# Minibinder variants against a Tox-REase-9 domain-containing protein

The target was a Tox-REase-9 domain-containing protein from Bacillota.

Target sequence: MSVYAKGGSKSGSKGGRPSGRTFKSQYDIPTNDKGYTKSSLELGKKVHKEYMVDIDNGFTKRKEYVLPSGKRVDFIDFESKTVYELKPHNPNQINKGTKQLAGYLQEIETVFGEGWSTVLDTY

Starting binder sequence: QSRAANIRKIEAIIRQFPGNESGIAFMLAHNREIPPALIREVLRKNGLSERVFRAVLKLREEQ

A model of the two together, with the target as the first chain:
Amino acid sequence: MSVYAKGGSKSGSKGGRPSGRTFKSQYDIPTNDKGYTKSSLELGKKVHKEYMVDIDNGFTKRKEYVLPSGKRVDFIDFESKTVYELKPHNPNQINKGTKQLAGYLQEIETVFGEGWSTVLDTY
Amino acid sequence: QSRAANIRKIEAIIRQFPGNESGIAFMLAHNREIPPALIREVLRKNGLSERVFRAVLKLREEQ
């Protein structure tokens, strides 16, 4: 809670503030006493598997899209020109996701042209 | 003249994204001056599915 507000309210942080956007998983998401997600490999696999499955059409809106460099984005929407990353809701993972999205955006706009947006979804 | 230049542009896009039909469709949709009929013909000649052409049309609608 307090780290979310601190990370989310400060405009001076690298890559902007953490996303306020939450992905509502069908699974129980354990949190610590600060309200941060207690991530695990097993939970991450489950949540990533369900992510965007109702939106993915295998072509213009795709899960696990591989960029020309070989990097894999969690979801790309060519119709809205938006790239998505999914991370557990905790400070270290949010910072990591923000940095990953910045790198993806740089490659995407080099390859596909300007005007793309990024979204960090947290669970 | 313009037709031949458009064909070369379509083929260049196809070559830039080997095995990446989503990227091809996006780039062709972004090149709005290329006539749809020509896109369809060149895609077909290069063995690309009608799904790519339909995606080009859809992506052009979305802005």
């Amino acid at each position: 809670m307090s780290v979310y507000a601190k990370g989310g309210s400060k405009s001076g942080s690298k890559g902007g503030r953490p996303s306020g956007r939450t992905f509502k998983s069908q699974y129980d998401i354990p949190t610590n006493d600060k309200g941060y997600t207690k991530s695990s490999l097993e939970l991450g696999k489950k949540v990533h598997k369900e992510y965007m499955v109702d939106i993915d059409n295998g072509f213009t809106k795709r899960k696990e899209y591989v960029l020309p460099s070989g990097k894999r984005v969690d979801f790309i929407d060519f119709e809205s020109k938006t790239v998505y990353e999914l991370k557990p809701h905790n400070p270290n993972q949010i910072n990591k996701g923000t940095k990953q999205l910045a790198g993806y955006l740089q490659e995407i706009e080099t390859v596909f042209g300007e005007g793309w947006s990024t979204v960090l979804d947290t669970y | 003249q313009s037709r031949a230049a458009n064909i070369r542009k379509i083929e260049a896009i196809i070559r830039q994204f080997p095995g990446n039909e989503s990227g091809i469709a996006f780039m062709l949709a972004h090149n709005r001056e290329i006539p749809p009929a020509l896109i369809r013909e060149v895609l077909r000649k290069n063995g690309l599915s009608e799904r790519v052409f339909r995606a080009v049309l859809k992506l052009r609608e979305e802005q």

All structures and effects were computed rather than measured, each effect coming from a comparison of predicted interfaces.

## Helices 2 and 4 against the target's aromatic residues

The first mutant combined R51I and A55M in binder helix 4, and its predicted affinity was lower than that of the starting sequence, which remained the working design. Binder Arg51 and Ala55 had both rested against target Phe59. The mutant could not be placed reliably on the target, so its contacts offered no explanation, and neither replacement could be singled out.

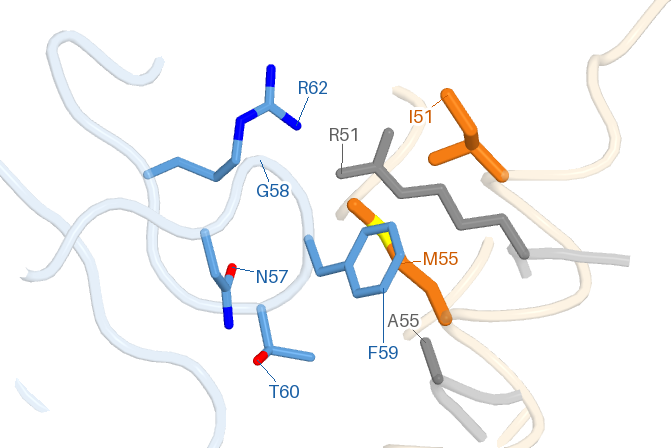
R51I and A55M near target Asn57, Phe59 and Thr60, with old side chains in gray, new ones in orange and target residues in blue. In every panel, a dashed line is a polar contact in that particular model; a bond that most other predictions lack is treated as absent in the text.

F26K, in helix 2, lowered predicted affinity sharply. Binder Phe26 had sat among target Phe78, Lys81, Phe112 and Trp116, and no dependable binding mode emerged with lysine. A positive charge probably suited neither the aromatic rings nor the neighbouring target lysine.

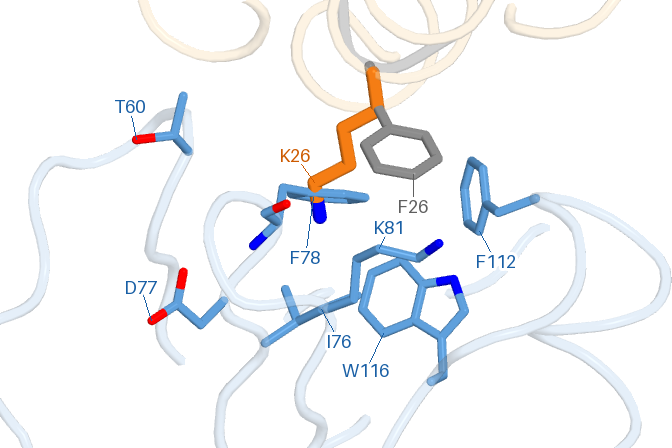
F26K laid onto the earlier design's pose, with target Phe78, Lys81, Phe112 and Trp116.

With S22G in helix 2 and E62L in helix 4, predicted affinity was much higher, and this mutant became the working design. Binder Glu62 had lain close to target Glu79, and leucine kept that contact without the pairing of negative charges. Binder Ser22 had contacted target Phe59 and Phe78 and hydrogen-bonded to target Arg62 and the Phe59 backbone, whereas Gly22 only grazed the surface. Binder Leu59 also lost contact with target Thr60 and Phe78. Relief of repulsion may have outweighed these losses, or glycine may have eased a tight fit, but the replacements were not tested separately.

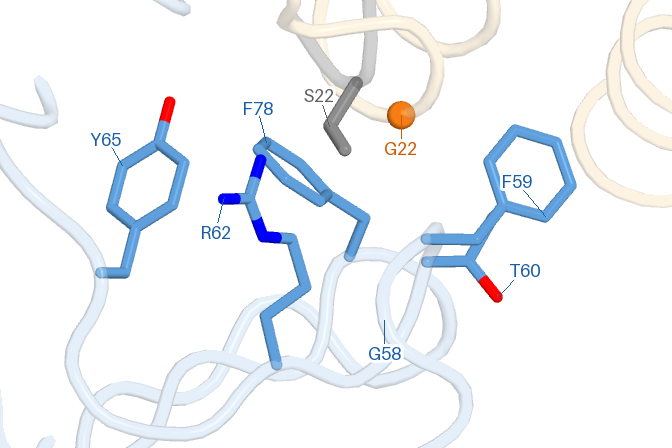
S22G beside target Phe59, Thr60, Arg62 and Phe78.

Pairing F26L with V52I gave a much lower predicted affinity. Binder Phe26 had occupied the target's aromatic cluster, and Val52 in helix 4 had touched target Phe59, but the mutant's placement was uncertain. Leucine may have filled the cluster less well than a ring, although its effect was not isolated.

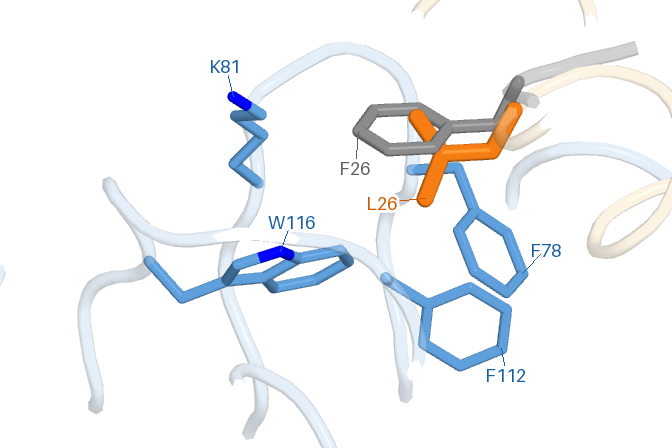
F26L among target Phe78, Lys81, Phe112 and Trp116.

Predicted affinity also fell steeply with R51L alone. Binder Arg51 had lain against target Phe59, and the leucine mutant yielded no trustworthy complex. Contact with an aromatic ring apparently did not make this a site for just any hydrophobic side chain.

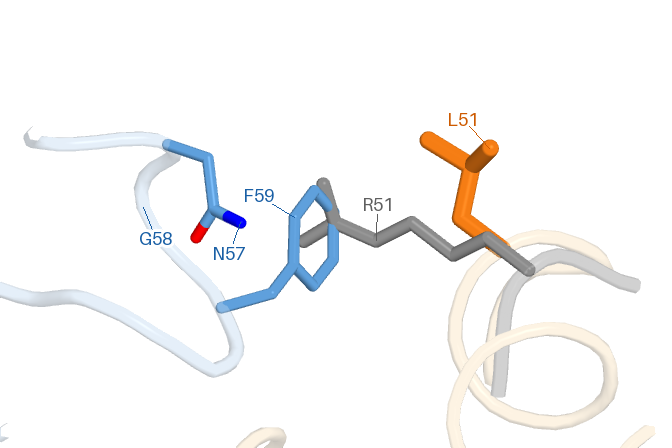
R51L next to target Asn57, Gly58 and Phe59.

E21P and G23A, both early in helix 2, raised predicted affinity and were carried forward. Binder Pro21 kept the contact that glutamate had made with target Phe59. Binder Gly23 had only skimmed target Phe78 and Phe112, while Ala23 settled against Phe112, and binder Asn20 gained a hydrogen bond to target Arg62. Proline is often well suited to a helix's first turn, and alanine favors helices more than glycine does, so either may have steadied this segment.

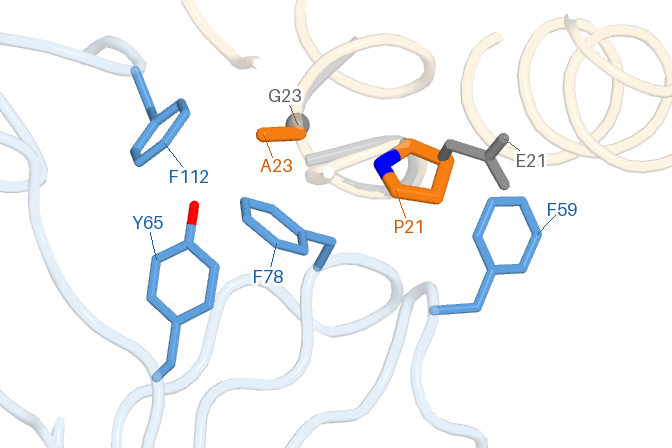
E21P and G23A with target Phe59, Tyr65, Phe78 and Phe112.

## Helix 4 along target Phe59 and Glu79

A mutant carrying R51L and V52I had far lower predicted affinity than the new working design. Both original binder residues had leaned on target Phe59, but Leu51 scarcely reached it and Ile52 made no consistent target contact. The hydrogen bond from binder Asn20 to target Arg62 also disappeared. The result agreed with that of R51L alone.

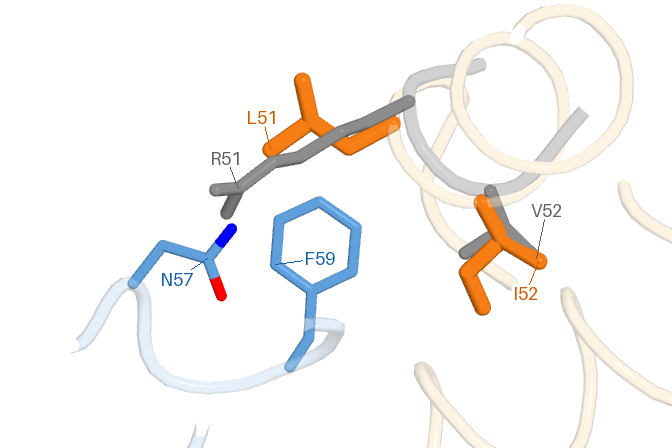
R51L and V52I near target Asn57 and Phe59.

A55V left predicted affinity much lower. Binder residue 55 touched target Phe59 both before and after, so the contacts did not account for the drop. Valine's extra bulk may have crowded the ring, or its branching near the backbone may have strained the helix.

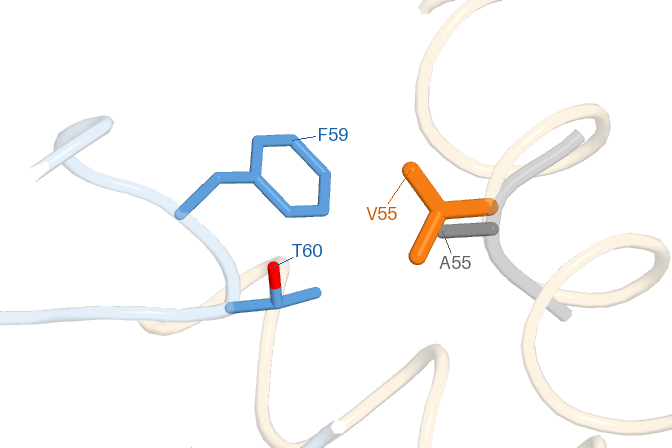
A55V beside target Phe59 and Thr60.

When R51K accompanied V52I, predicted affinity was essentially unchanged, and the working design was retained. Binder Lys51 and Ile52 both preserved contact with target Phe59. This mutant differed from the R51L and V52I pair only at position 51, suggesting that a long, flexible, positively charged side chain served there where leucine did not. Both mutants lost the bond between binder Asn20 and target Arg62, so that loss could not explain the gap between them.

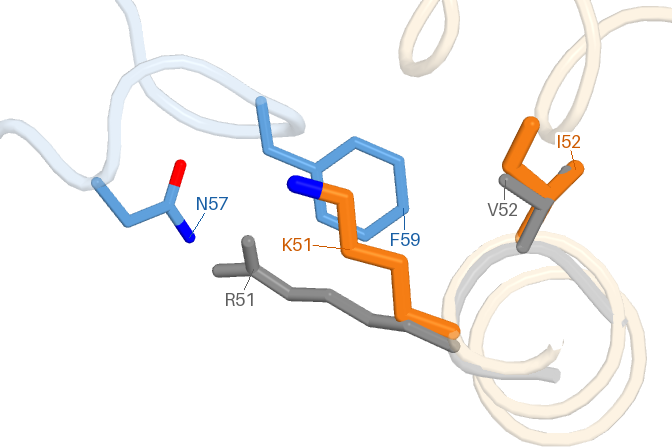
R51K and V52I near target Asn57 and Phe59.

Further along helix 4, L59Y caused a large fall in predicted affinity. Binder Leu59 had contacted target Glu79, and the tyrosine mutant found no well-defined position on the target. The larger, more rigid side chain may not have fitted.

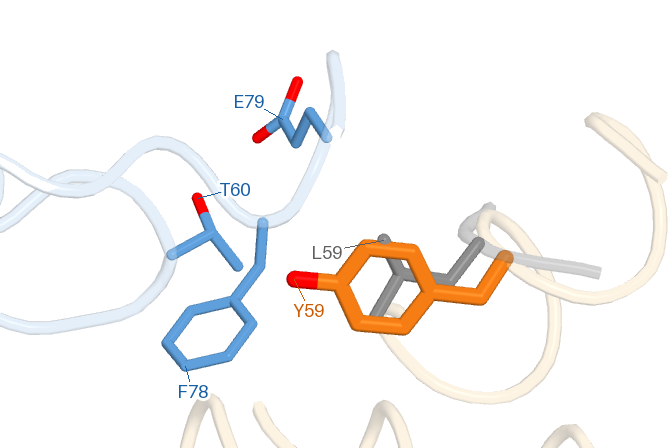
L59Y with target Thr60, Phe78 and Glu79.

## The surfaces around target Phe112 and Phe59

Predicted affinity was far lower with F26I. The contacts of binder Phe26 with target Phe78, Lys81, Phe112 and Trp116 gave way to a complex too uncertain to interpret. Because isoleucine is also nonpolar, this single replacement implied that the site favored the size or flat shape of the ring as well as its hydrophobicity.

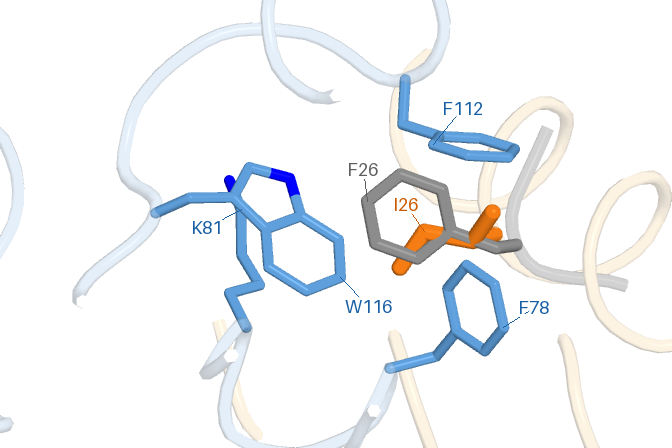
F26I among target Phe78, Lys81, Phe112 and Trp116.

F26G together with R51Y likewise lowered predicted affinity greatly. Glycine removed the binder's ring from the aromatic cluster, and tyrosine removed the positive charge beside target Phe59. No reliable arrangement was obtained, and either change could have contributed.

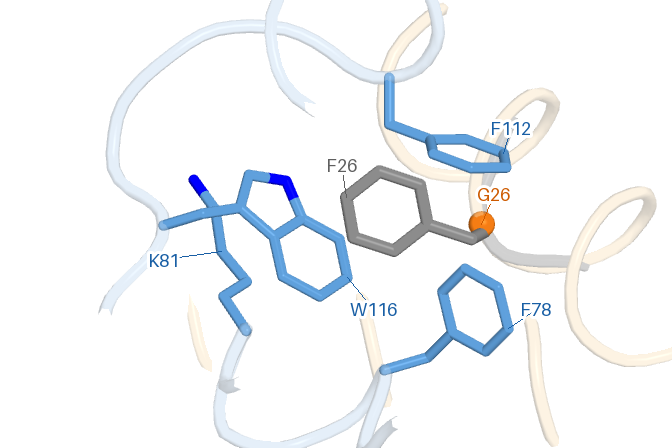
F26G laid onto the earlier design's pose, with target Phe78, Lys81, Phe112 and Trp116.

The A55L mutant showed much lower predicted affinity. Binder Ala55 had presented just a methyl group to target Phe59, and with leucine the binder's position was unresolved. Since leucine forms helices readily, limited space was the simpler explanation for both this result and that of A55V.

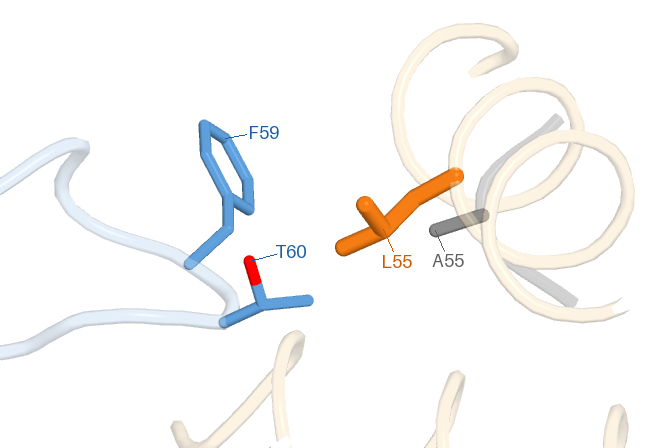
A55L beside target Phe59 and Thr60.

Combining F17M, in the loop before helix 2, with F26L drove predicted affinity far lower. Binder Phe17 had covered target Val111 and Phe112, whereas Met17 reached only Phe112. Binder Leu26 kept target Phe78 but lost Lys81, Phe112 and Trp116. Thinner coverage of this largely nonpolar surface was a likely cause, though each replacement's share was unknown.

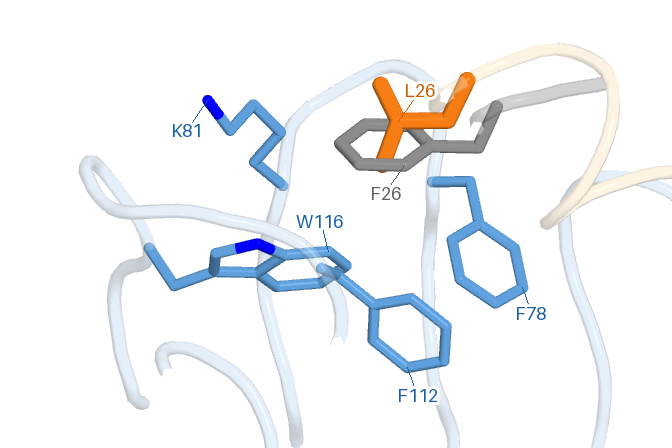
F26L with target Phe78, Lys81, Phe112 and Trp116.

H30R, in helix 2, gave higher predicted affinity and entered the working design. Binder His30 had made only glancing contact with target Phe112. Arg30 lay near target Lys81, another positive charge, and the hydrogen bond from binder Asn20 to target Arg62 was lost. These contacts did not explain the gain.

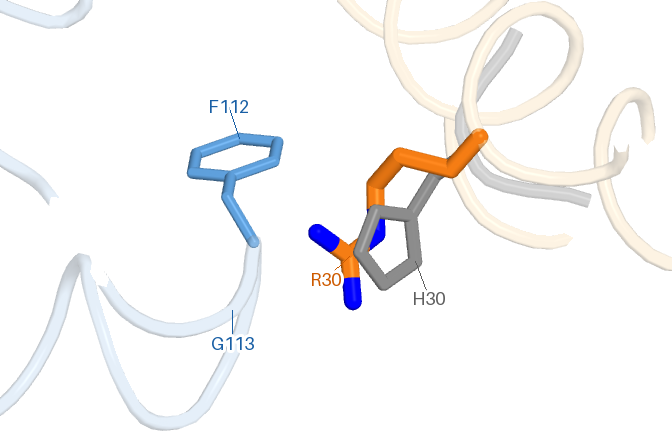
H30R near target Phe112 and Gly113.

## The region spanning target Glu79, Phe59 and Arg62

For A55S with L62N, both in helix 4, predicted affinity was much lower. Binder Ser55 still met target Phe59, but Asn62 did not maintain leucine's contact with target Glu79, and binder Lys58 no longer nestled against that glutamate. Both replacements put polar groups where nonpolar side chains had touched the target, and either may have been costly.

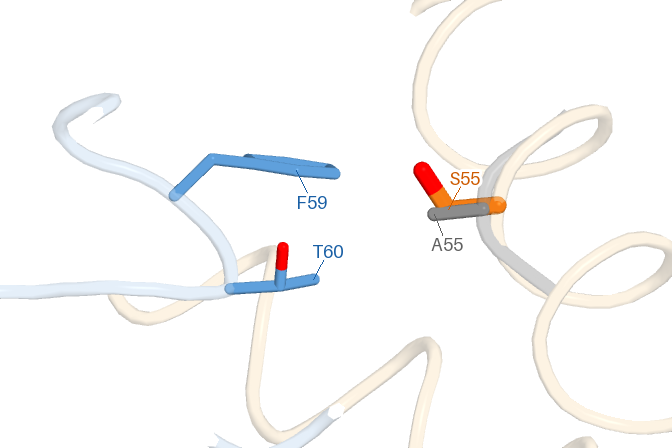
A55S beside target Phe59 and Thr60.

G22Y and L59Y together produced a steep drop in predicted affinity. Binder Gly22 had brushed target Phe59, Thr60 and Phe78, and binder Leu59 had touched target Glu79, but the mutant could not be positioned with any certainty. Tyrosine may have been too large for position 22, although L59Y alone had already been enough for a large drop.

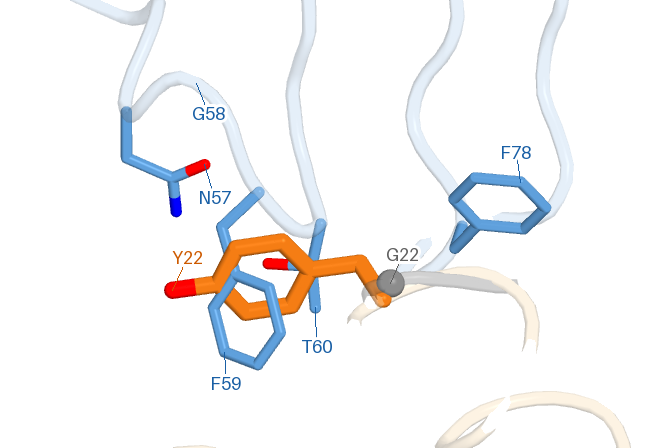
G22Y laid onto the earlier design's pose, with target Phe59, Thr60 and Phe78.

N20D, in the loop leading into helix 2, raised predicted affinity and was kept. Binder Asn20 had rested against target Tyr65 and hydrogen-bonded to it. Asp20 retained both interactions and added a salt bridge to target Arg62. The gain probably came from supplying a complementary charge with almost no change in shape.

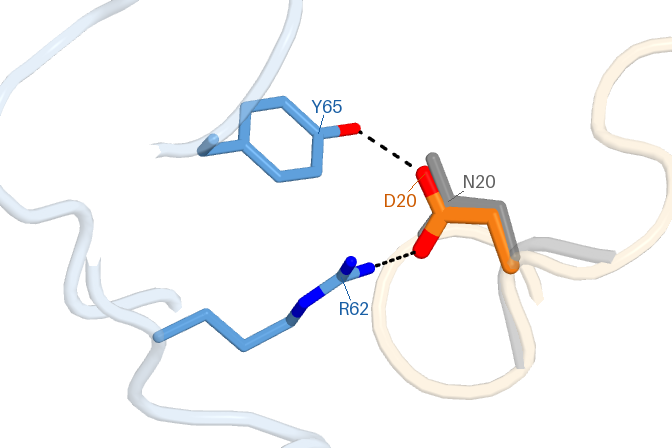
N20D with target Arg62 and Tyr65.

## The whole interface

The best design carried N20D, E21P, S22G, G23A, H30R and E62L, and its predicted affinity was much higher than that of the start.

Final binder sequence: QSRAANIRKIEAIIRQFPGDPGAIAFMLARNREIPPALIREVLRKNGLSERVFRAVLKLRELQ

Its interface was modelled with confidence. In this complex, binder Arg30 lay against target Phe112 and hydrogen-bonded to its backbone, a possible reason for the benefit of H30R. Binder Arg51 hydrogen-bonded to the backbone of target Asn57, and binder Ala23 touched both target Phe78 and Phe112.

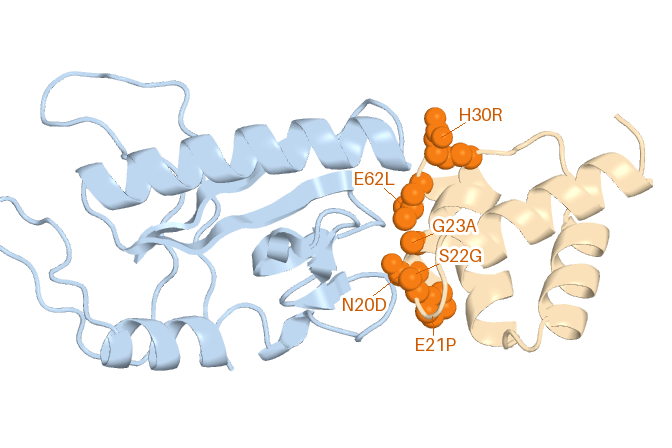
The final complex, with the target in pale blue, the binder in pale orange and side chains that differ from the start as orange spheres.

Overall, the predictions favored a binder that covered two aromatic surfaces. At the first, binder Phe26 sat among target Phe78, Lys81, Phe112 and Trp116, flanked by nonpolar binder residues Phe17, Ala23 and Met27 and by Arg30. At the second, target Phe59 was met by binder Pro21, a small alanine at 55, valine or isoleucine at 52, and a long, positive side chain at 51. Around these surfaces they favored compatible charges, with binder Asp20 facing target Arg62, and binder Lys58 facing target Glu79 alongside leucines at 59 and 62. Pro21, Gly22, Ala23 and Leu62 were supported only as members of paired replacements.

The predictions argued against giving up the ring at binder position 26, placing leucine at 51, enlarging residue 55 or placing tyrosine at 59. Less certainly, they also disfavored an acidic or polar side chain at position 62, opposite target Glu79.